Mutating a miniprotein binder of a bacterial DUF2914 protein

A tryptophan lies on one strand of this bacterial DUF2914 domain-containing protein, with a phenylalanine nearby and charged side chains on either side. A 64-residue binder was set against that surface. All structures and outcomes here came from computer prediction, and none was checked by experiment.

Target sequence: MIILTGEQMFTIIGSMAIEIDEPIKVGAVFSRGEVRPVWFSWKGRQVKIKETAFTWKSREGRAVILHFSVTDGQGLYEVCYNKESLGWRITKSEEQ

Starting binder: MMTVKDALFLFAKEVIKVIRKYPKNKKKRKKELRKLEKEYKRIIKALGEDDDIEIDFKFVLEED

This is the structural model for those sequences.
């Protein structure tokens, strides 16, 4: 059973999180078969990633999509990397 | 009612709260993040397991 607090309910119902689907430029480190984004450019500004909260994977057809939940210290974003097309997209944004 | 993707975004907010709560105590921060990971993996599985979703907290745990 999942129990949501009032704070979690408010976040879900009145969420400032915006669903997005836009290509972005990303500076990333590729090392030992792993990829880690360190900044991205969106809406004419550069967002410097301070923390990656966690990553997760999904599939779209044969394409593996790597999702990164990241913060610049002020907002929370989800950006994703398509391992087939080698492109980056932003899919969620919630700013303070 | 909550989707897996909504739960994952909530998890990200909870992870950030732990990081901000323990900015200097890396040992306690790591322990709390491991607890969160276990809890939310159970929740994700109960919500109906998308077989293509894998959660990885390694970037947070490998800081410093």
């Amino acid at each position: 059973m999942i129990i949501l607090t009032g704070e979690q309910m408010f976040t879900i119902i009145g969420s400032m999180a915006i669903e997005i689907d836009e290509p972005i430029k990303v500076g990333a480190v590729f090392s030992r078969g792993e990829v880690r984004p360190v900044w991205f450019s969106w809406k004419g500004r550069q967002v410097k990633i301070k923390e990656t909260a966690f990553t997760w994977k999904s599939r779209e057809g044969r394409a593996v999509i790597l999702h990164f939940s990241v913060t610049d210290g002020q907002g929370l974003y989800e950006v994703c990397y398509n391992k087939e097309s080698l492109g980056w997209r932003i899919t969620k944004s919630e700013e303070q | 009612m909550m989707t897996v993707k909504d739960a994952l975004f909530l998890f990200a907010k909870e992870v950030i709260k732990v990081i901000r709560k323990y900015p200097k105590n890396k040992k306690k921060r790591k322990k709390e993040l491991r607890k969160l990971e276990k809890e939310y993996k159970r929740i994700i599985k109960a919500l109906g397991e998308d077989d293509d979703i894998e959660i990885d907290f390694k970037f947070v745990l490998e800081e410093d």

The binder's first helix lay across the site, a loop ran alongside the target's strand, and a short third helix followed. Each mutant was made from the current lead, initially the starting binder, and compared with it. Mutated positions always belong to the binder.

1. Ile43 to Leu altered a second-helix residue with no lasting target contact. With this mutation, the binder was predicted to bind much as before, and the lead stood. Leucine also stayed clear of the target, as might be expected of a conservative swap away from the interface.

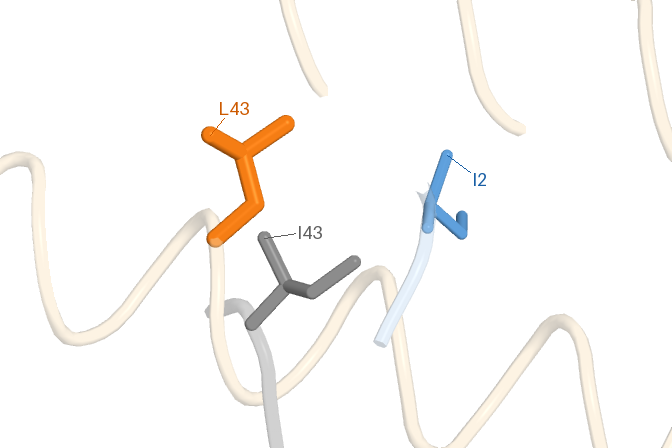
Ile43 to Leu near target Ile2, with the old side chain gray, the new one orange and target residues blue. Throughout, dashed lines are the polar contacts of just the one model drawn; the text goes by what most predictions agree on, which may be fewer bonds.

2. Phe57 to Met and Phe59 to Gln, in the third helix, came with Glu63 to Asn in the tail. Phe57 had touched target Phe54, Phe59 target Thr52, Thr55 and Phe68, and Glu63 nothing steadily. Predicted binding was essentially unaffected, so the lead stayed. Met57 still met target Phe54 while Gln59 turned to target Arg36, suggesting that neither ring was indispensable.

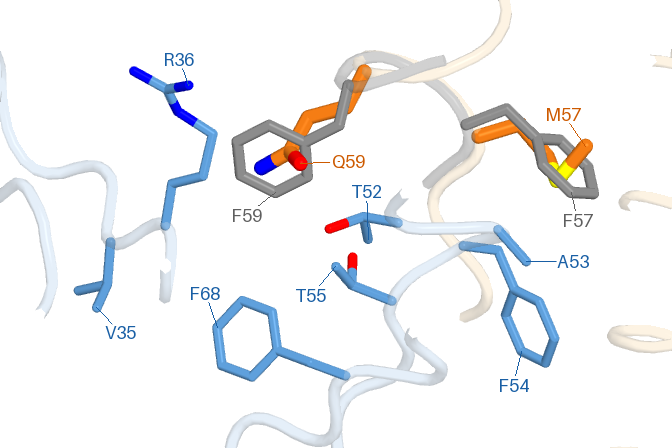
Phe59 to Gln and Phe57 to Met, with target Arg36, Thr52, Phe54, Thr55 and Phe68.

3. Ile19 to Arg replaced a first-helix residue that only grazed target Glu51. Predicted affinity improved greatly, and this mutant became the current lead. Arg19 formed a salt bridge with target Glu51 and a hydrogen bond to the backbone of target Thr52. A long, positive side chain probably suited this acidic spot far better than a hydrocarbon, outweighing looser packing at binder Ala12 and a lost salt bridge from binder Lys58 to target Glu34.

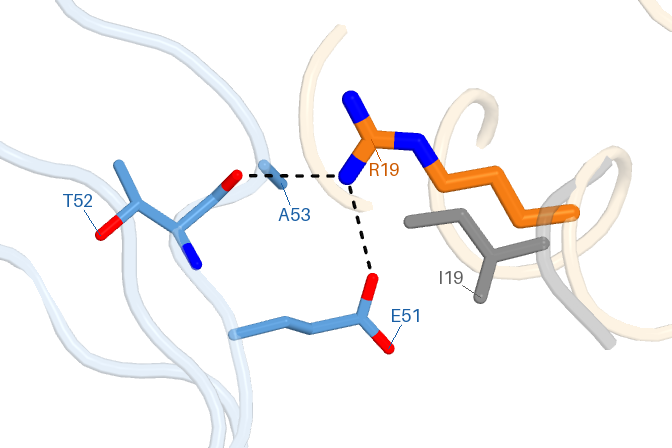
Ile19 to Arg, with target Glu51, Thr52 and Ala53.

4. Asp6 to His, Ala12 to Tyr and Asp52 to Gln came together. In the first helix, Asp6 had paired with target Lys92 near target Glu19, and Ala12 had brushed target Ala53, Phe54, Ser69 and Leu76; the loop's Asp52 had bonded backbone to backbone with target Arg59. The mutant was predicted to bind far less avidly and was dropped. It found no reliable placement. Tyrosine may have been too bulky for alanine's space, though no mutation was isolated.

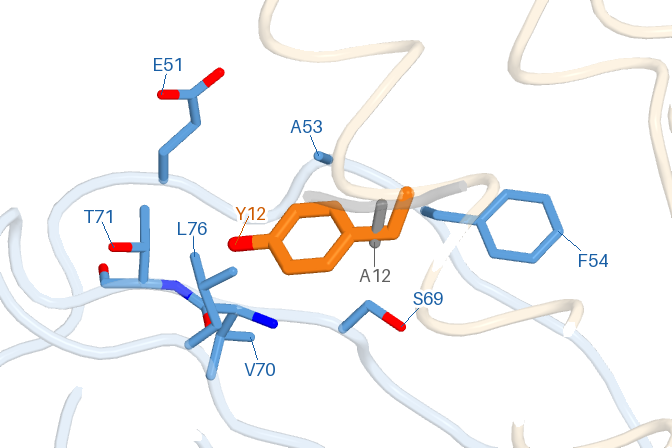
Ala12 to Tyr, with target Ala53, Phe54, Ser69 and Leu76.

5. Ile16 to Leu and Arg20 to Lys, in the first helix, joined Asp52 to Ala. Ile16 had rested against target Ala53 and Thr71, Arg20 had skimmed target Thr71 and Gly73, and Asp52 had held its backbone bond. Modelled binding hardly moved, and the lead stood. Leu16 also reached target Glu51, and Lys20 lost touch. Ala52 kept the bond to target Arg59, which needs no particular side chain.

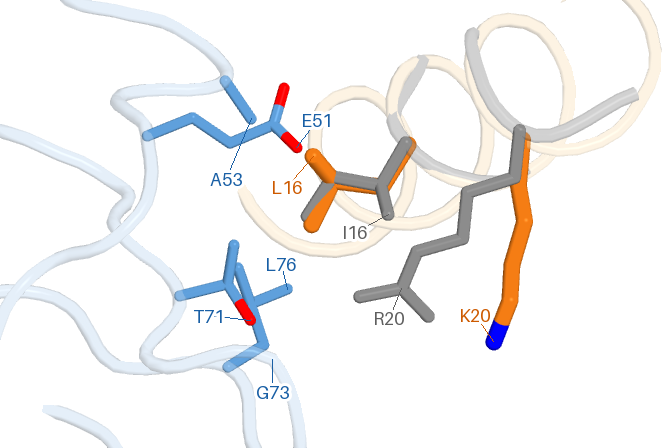
Ile16 to Leu and Arg20 to Lys, with target Glu51, Ala53, Thr71 and Gly73.

6. Leu8 to His and Leu10 to Thr, in the first helix, accompanied Glu54 to Ile in the loop. Leu8 had lain against target Phe54 and Trp56, Leu10 had brushed target Thr11 and Ser15, and Glu54 had backbone-bonded to target Lys57. Predicted affinity worsened sharply, and the mutant was discarded. The binder shifted, with His8 hydrogen-bonding to target Trp56 and Glu78. Those bonds may have been poor compensation for leucine's hydrophobic fit, although the other mutations could have contributed.

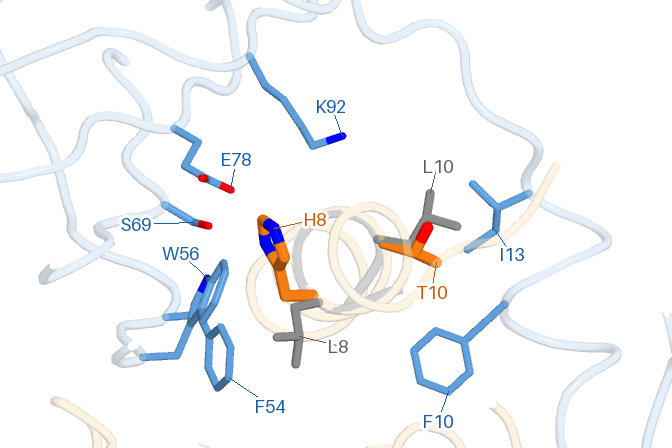
Leu8 to His and Leu10 to Thr, with target Ile13, Phe54, Trp56 and Glu78.

7. Phe9 to Trp enlarged a first-helix ring that touched target Ala17, Leu76, Tyr77, Glu78, Lys92 and Glu94. The binder was expected to hold the target about as before, so the lead remained. Trp9 gave up target Ala17, reached target Ser93 and hydrogen-bonded to target Glu94. The patch apparently accommodated either aromatic ring.

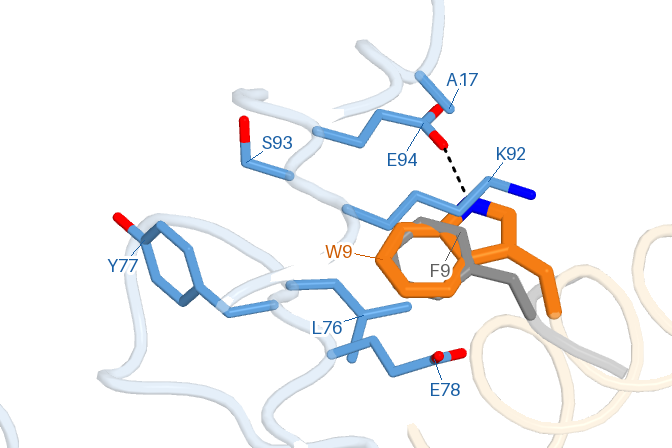
Phe9 to Trp, with target Ala17, Leu76, Ser93 and Glu94.

8. Lys5 to Ile, Glu39 to Thr and Ile55 to Met were combined. Lys5, in the first helix, had leaned on target Trp56, and the loop's Ile55 on target Phe54; Glu39, in the second helix, had no steady partner. Predicted binding suffered, and the mutant was set aside. Ile5 and Met55 kept the same partners and Thr39 had none, so the contacts did not explain the decline.

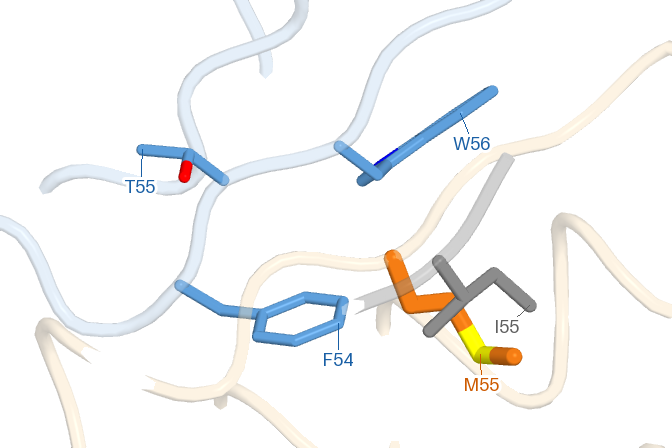
Ile55 to Met, with target Phe54, Thr55 and Trp56.

9. Lys5 to Arg changed only the residue lying against target Trp56. Computed affinity was maintained, and the lead stayed. Arg5 kept that contact, plausibly because both long, positive side chains can lie along an aromatic ring.

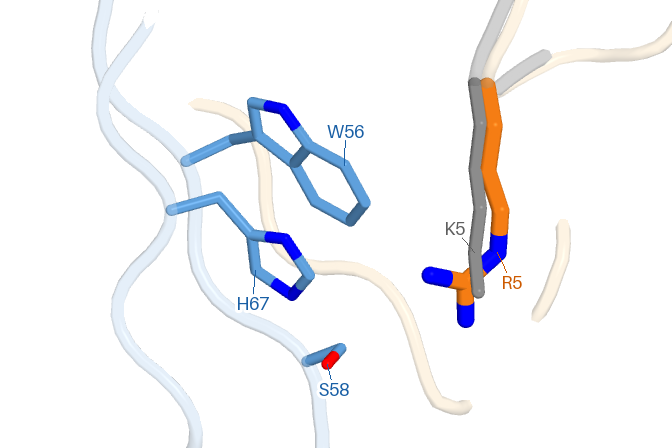
Lys5 to Arg, with target Trp56, Ser58 and His67.

10. Asp6 to Pro, Phe9 to Ile and Ala12 to Gln altered the partner of target Lys92, the ring over target Leu76 and the small residue near target Phe54. The binder was predicted to bind much less avidly, and the mutant was dropped. No dependable complex emerged. Proline can disturb a helix, isoleucine covers less than phenylalanine and glutamine needs more room than alanine; any could have mattered.

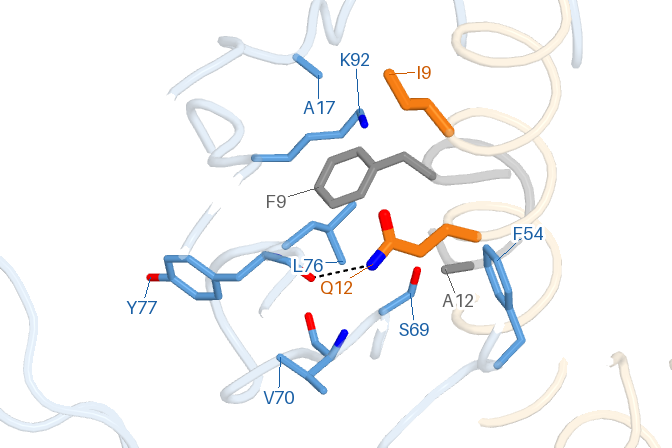
Phe9 to Ile and Ala12 to Gln, with target Ala17, Phe54, Leu76 and Lys92.

11. Asp6 to Glu, Leu10 to Ser and Tyr40 to Arg came next. Asp6 had paired with target Lys92, Leu10 had grazed target Thr11 and Ser15, and Tyr40, in the second helix, had no regular contact. Modelled binding suffered badly, and the lead stood. Glu6 lost the salt bridge yet stayed near the like charge of target Glu19, a plausibly poor trade. Ser10 and Arg40 touched the target only lightly, and the blame could not be divided.

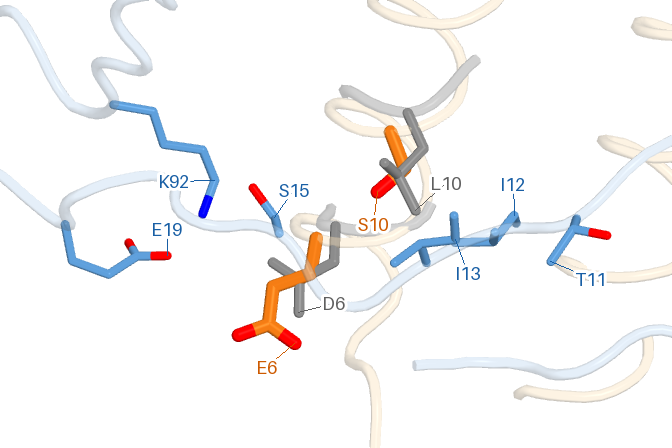
Leu10 to Ser and Asp6 to Glu, with target Ile12, Ile13, Glu19 and Lys92.

12. Lys5 to Glu, Phe9 to Leu and Leu10 to Val changed the contact with target Trp56, the broad patch around target Leu76 and a light touch on target Thr11 and Ser15. Predicted affinity fell steeply, and the mutant was not kept. The binder moved, Glu5 left target Trp56, Leu9 retained only target Leu76, and binder Asp6 lost its salt bridge. Several supports seemed to have gone at once.

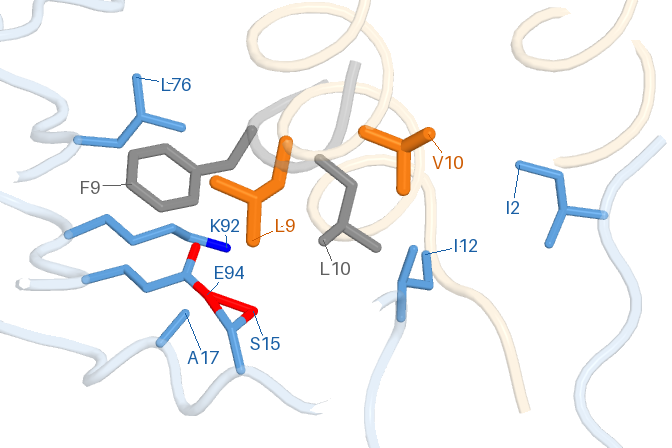
Phe9 to Leu and Leu10 to Val, with target Ile12, Ala17, Leu76, Lys92 and Glu94.

13. Asp52 to Asn removed a charge from the loop residue bonded to target Arg59. The binder was predicted to bind much as before, leaving the lead unchanged. The backbone bond survived, as it had with alanine, suggesting that the charge mattered little.

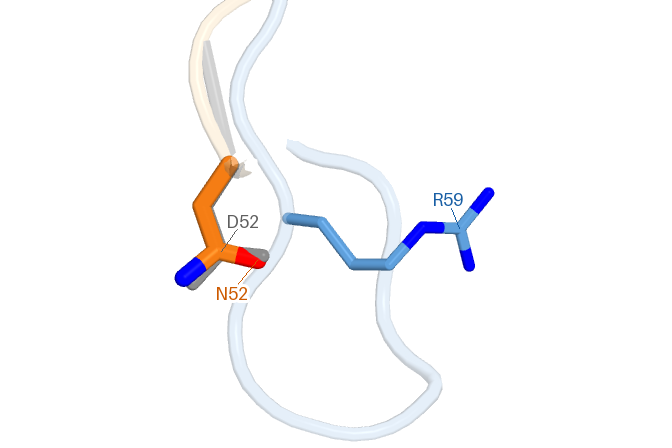
Asp52 to Asn, with target Arg59.

14. Glu54 to Ile, now alone, replaced the loop residue that lay against target Lys57 and bonded to its backbone. Computed binding was unaffected, and the lead stayed. Ile54 preserved both interactions. The loss in mutant 6 therefore probably arose at binder position 8 or 10.

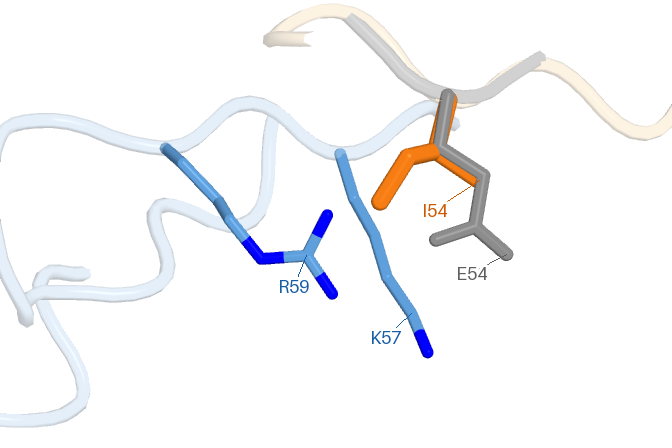
Glu54 to Ile, with target Lys57 and Arg59.

15. Phe9 to Trp, Ile16 to Pro and Tyr40 to Arg were combined. Phe9 had covered the patch around target Leu76, Ile16 had met target Ala53 and Thr71, and Tyr40 had no steady partner. Predicted affinity worsened greatly, and the mutant was discarded. Trp9 kept the patch, Pro16 exchanged target Thr71 for Glu51, and Arg40 stayed clear. Since tryptophan alone was tolerated, suspicion fell on proline straining the helix, or on Arg40, also present in mutant 11.

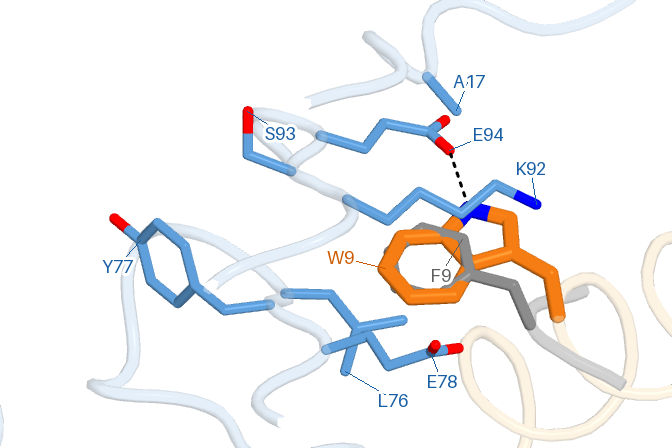
Phe9 to Trp, with target Ala17, Leu76, Lys92 and Glu94.

16. Asp6 to Asn, Phe11 to Trp and Ile55 to Leu altered the partner of target Lys92 and two residues resting on target Phe54, from the first helix and the loop. The binder was expected to bind far less avidly, so the lead stood. Asn6 offered target Lys92 only a hydrogen bond, Trp11 stayed on target Phe54, and Leu55 slipped away to graze target Trp56. Weaker charge pairing or looser packing could have been responsible.

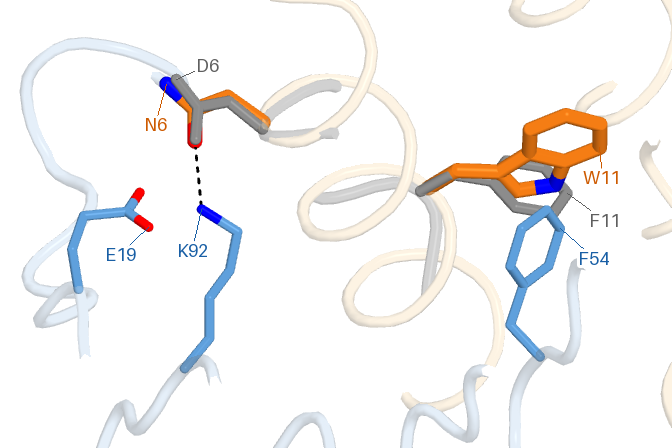
Asp6 to Asn and Phe11 to Trp, with target Glu19, Phe54 and Lys92.

17. Leu8 to Arg changed only the residue set against target Phe54 and Trp56. Predicted binding suffered severely, and the mutant was dropped. Arg8 still touched both rings, but the binder shifted, losing the contact of its Lys5 with target Trp56 and its backbone bond to target Arg59. Taken with the histidine mutant, this suggested a spot that preferred a compact hydrophobic side chain.

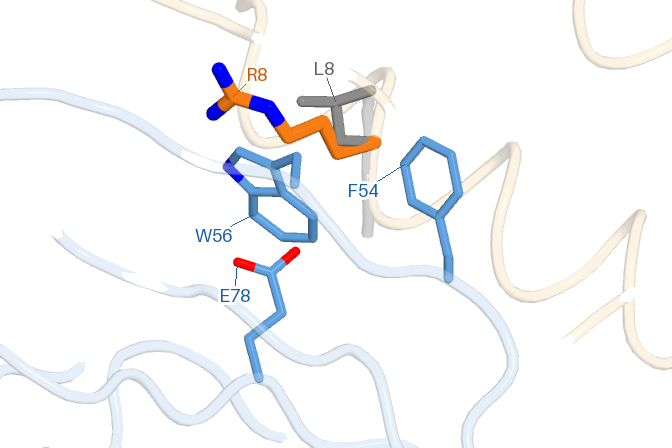
Leu8 to Arg, with target Phe54, Trp56 and Glu78.

18. Ala12 to Glu, Arg19 to Leu and Val60 to Thr came together. Ala12 had sat near target Phe54 and Leu76, Arg19 had bound target Glu51 and Thr52, and Val60, in the third helix, had touched target Phe54. Modelled affinity dropped drastically, and the lead remained. The binder had no convincing position. Removing the arginine probably hurt, and glutamate may have crowded position 12.

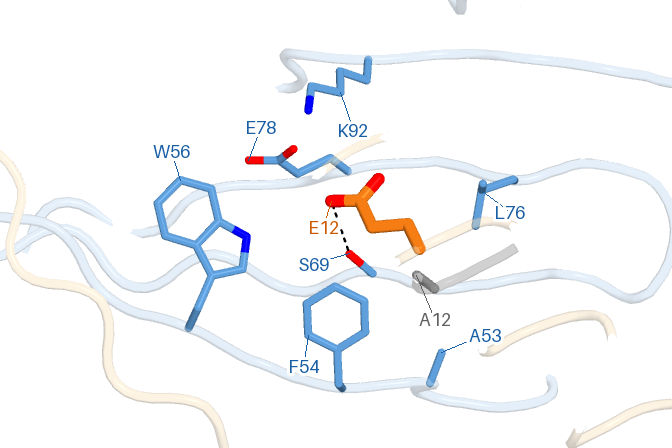
Ala12 to Glu, with target Ala53, Phe54, Ser69 and Leu76.

19. Ile16 to Leu, Glu37 to Ser and Asp52 to Asn were combined. Ile16 had touched target Ala53 and Thr71, Glu37 in the second helix nothing steadily, and Asp52 the backbone of target Arg59. The binder was predicted to bind more avidly and became the current lead. Leu16 added target Glu51, Asn52 nestled against target Arg59 while keeping its bond, and Ser37 made no lasting contact. Neither Asn52 alone nor Leu16 in mutant 5 had brought a gain, so the credit stayed with the combination.

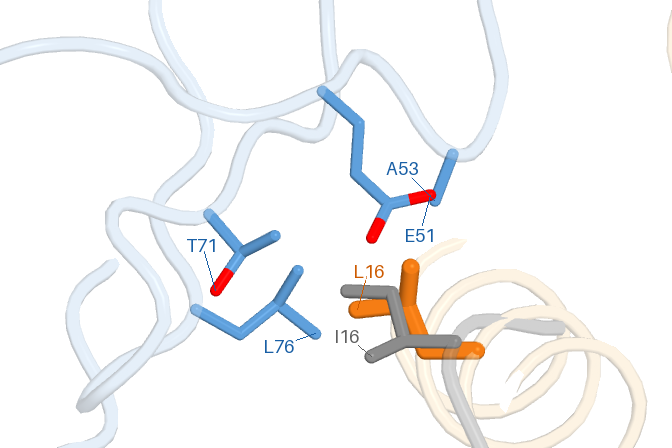
Ile16 to Leu, with target Glu51, Ala53, Thr71 and Leu76.

The best design overall carried Ile19 to Arg, Ile16 to Leu, Glu37 to Ser and Asp52 to Asn. Its interface was modelled with confidence, and its predicted binding far exceeded that of the starting binder.

Final binder: MMTVKDALFLFAKEVLKVRRKYPKNKKKRKKELRKLSKEYKRIIKALGEDDNIEIDFKFVLEED

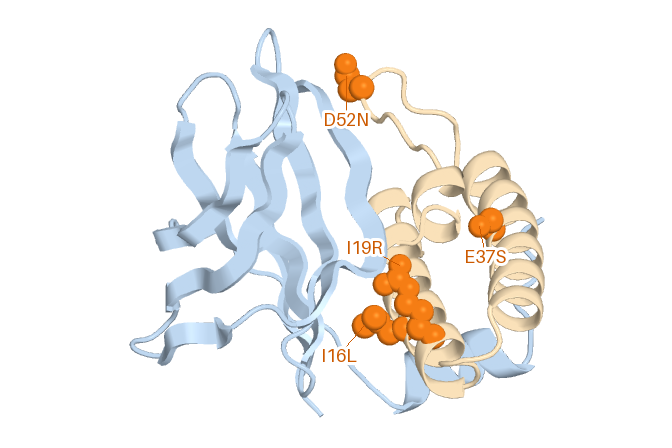
The final complex, with the target pale blue, the binder pale orange and side chains that differ from the start as orange spheres.

The predictions favored a hydrophobic helix face bordered by matched charges. The clearest preferences were binder Arg19, reaching target Glu51 and the Thr52 backbone, and binder Leu8, against target Phe54 and Trp56. Binder position 9 accepted either large aromatic tried over target Leu76, position 5 lysine or arginine beside target Trp56, and position 16 leucine or isoleucine near target Ala53. Binder Phe11 and Ile55 also covered target Phe54, while loop positions 52 and 54 held the target's strand by their backbones and tolerated different side chains.

The predictions argued most directly against arginine at binder position 8. On evidence from combined mutations only, they also discouraged enlarging binder Ala12, shrinking Phe9, replacing Ile55, disturbing the Asp6 salt bridge to target Lys92, or putting proline in the first helix.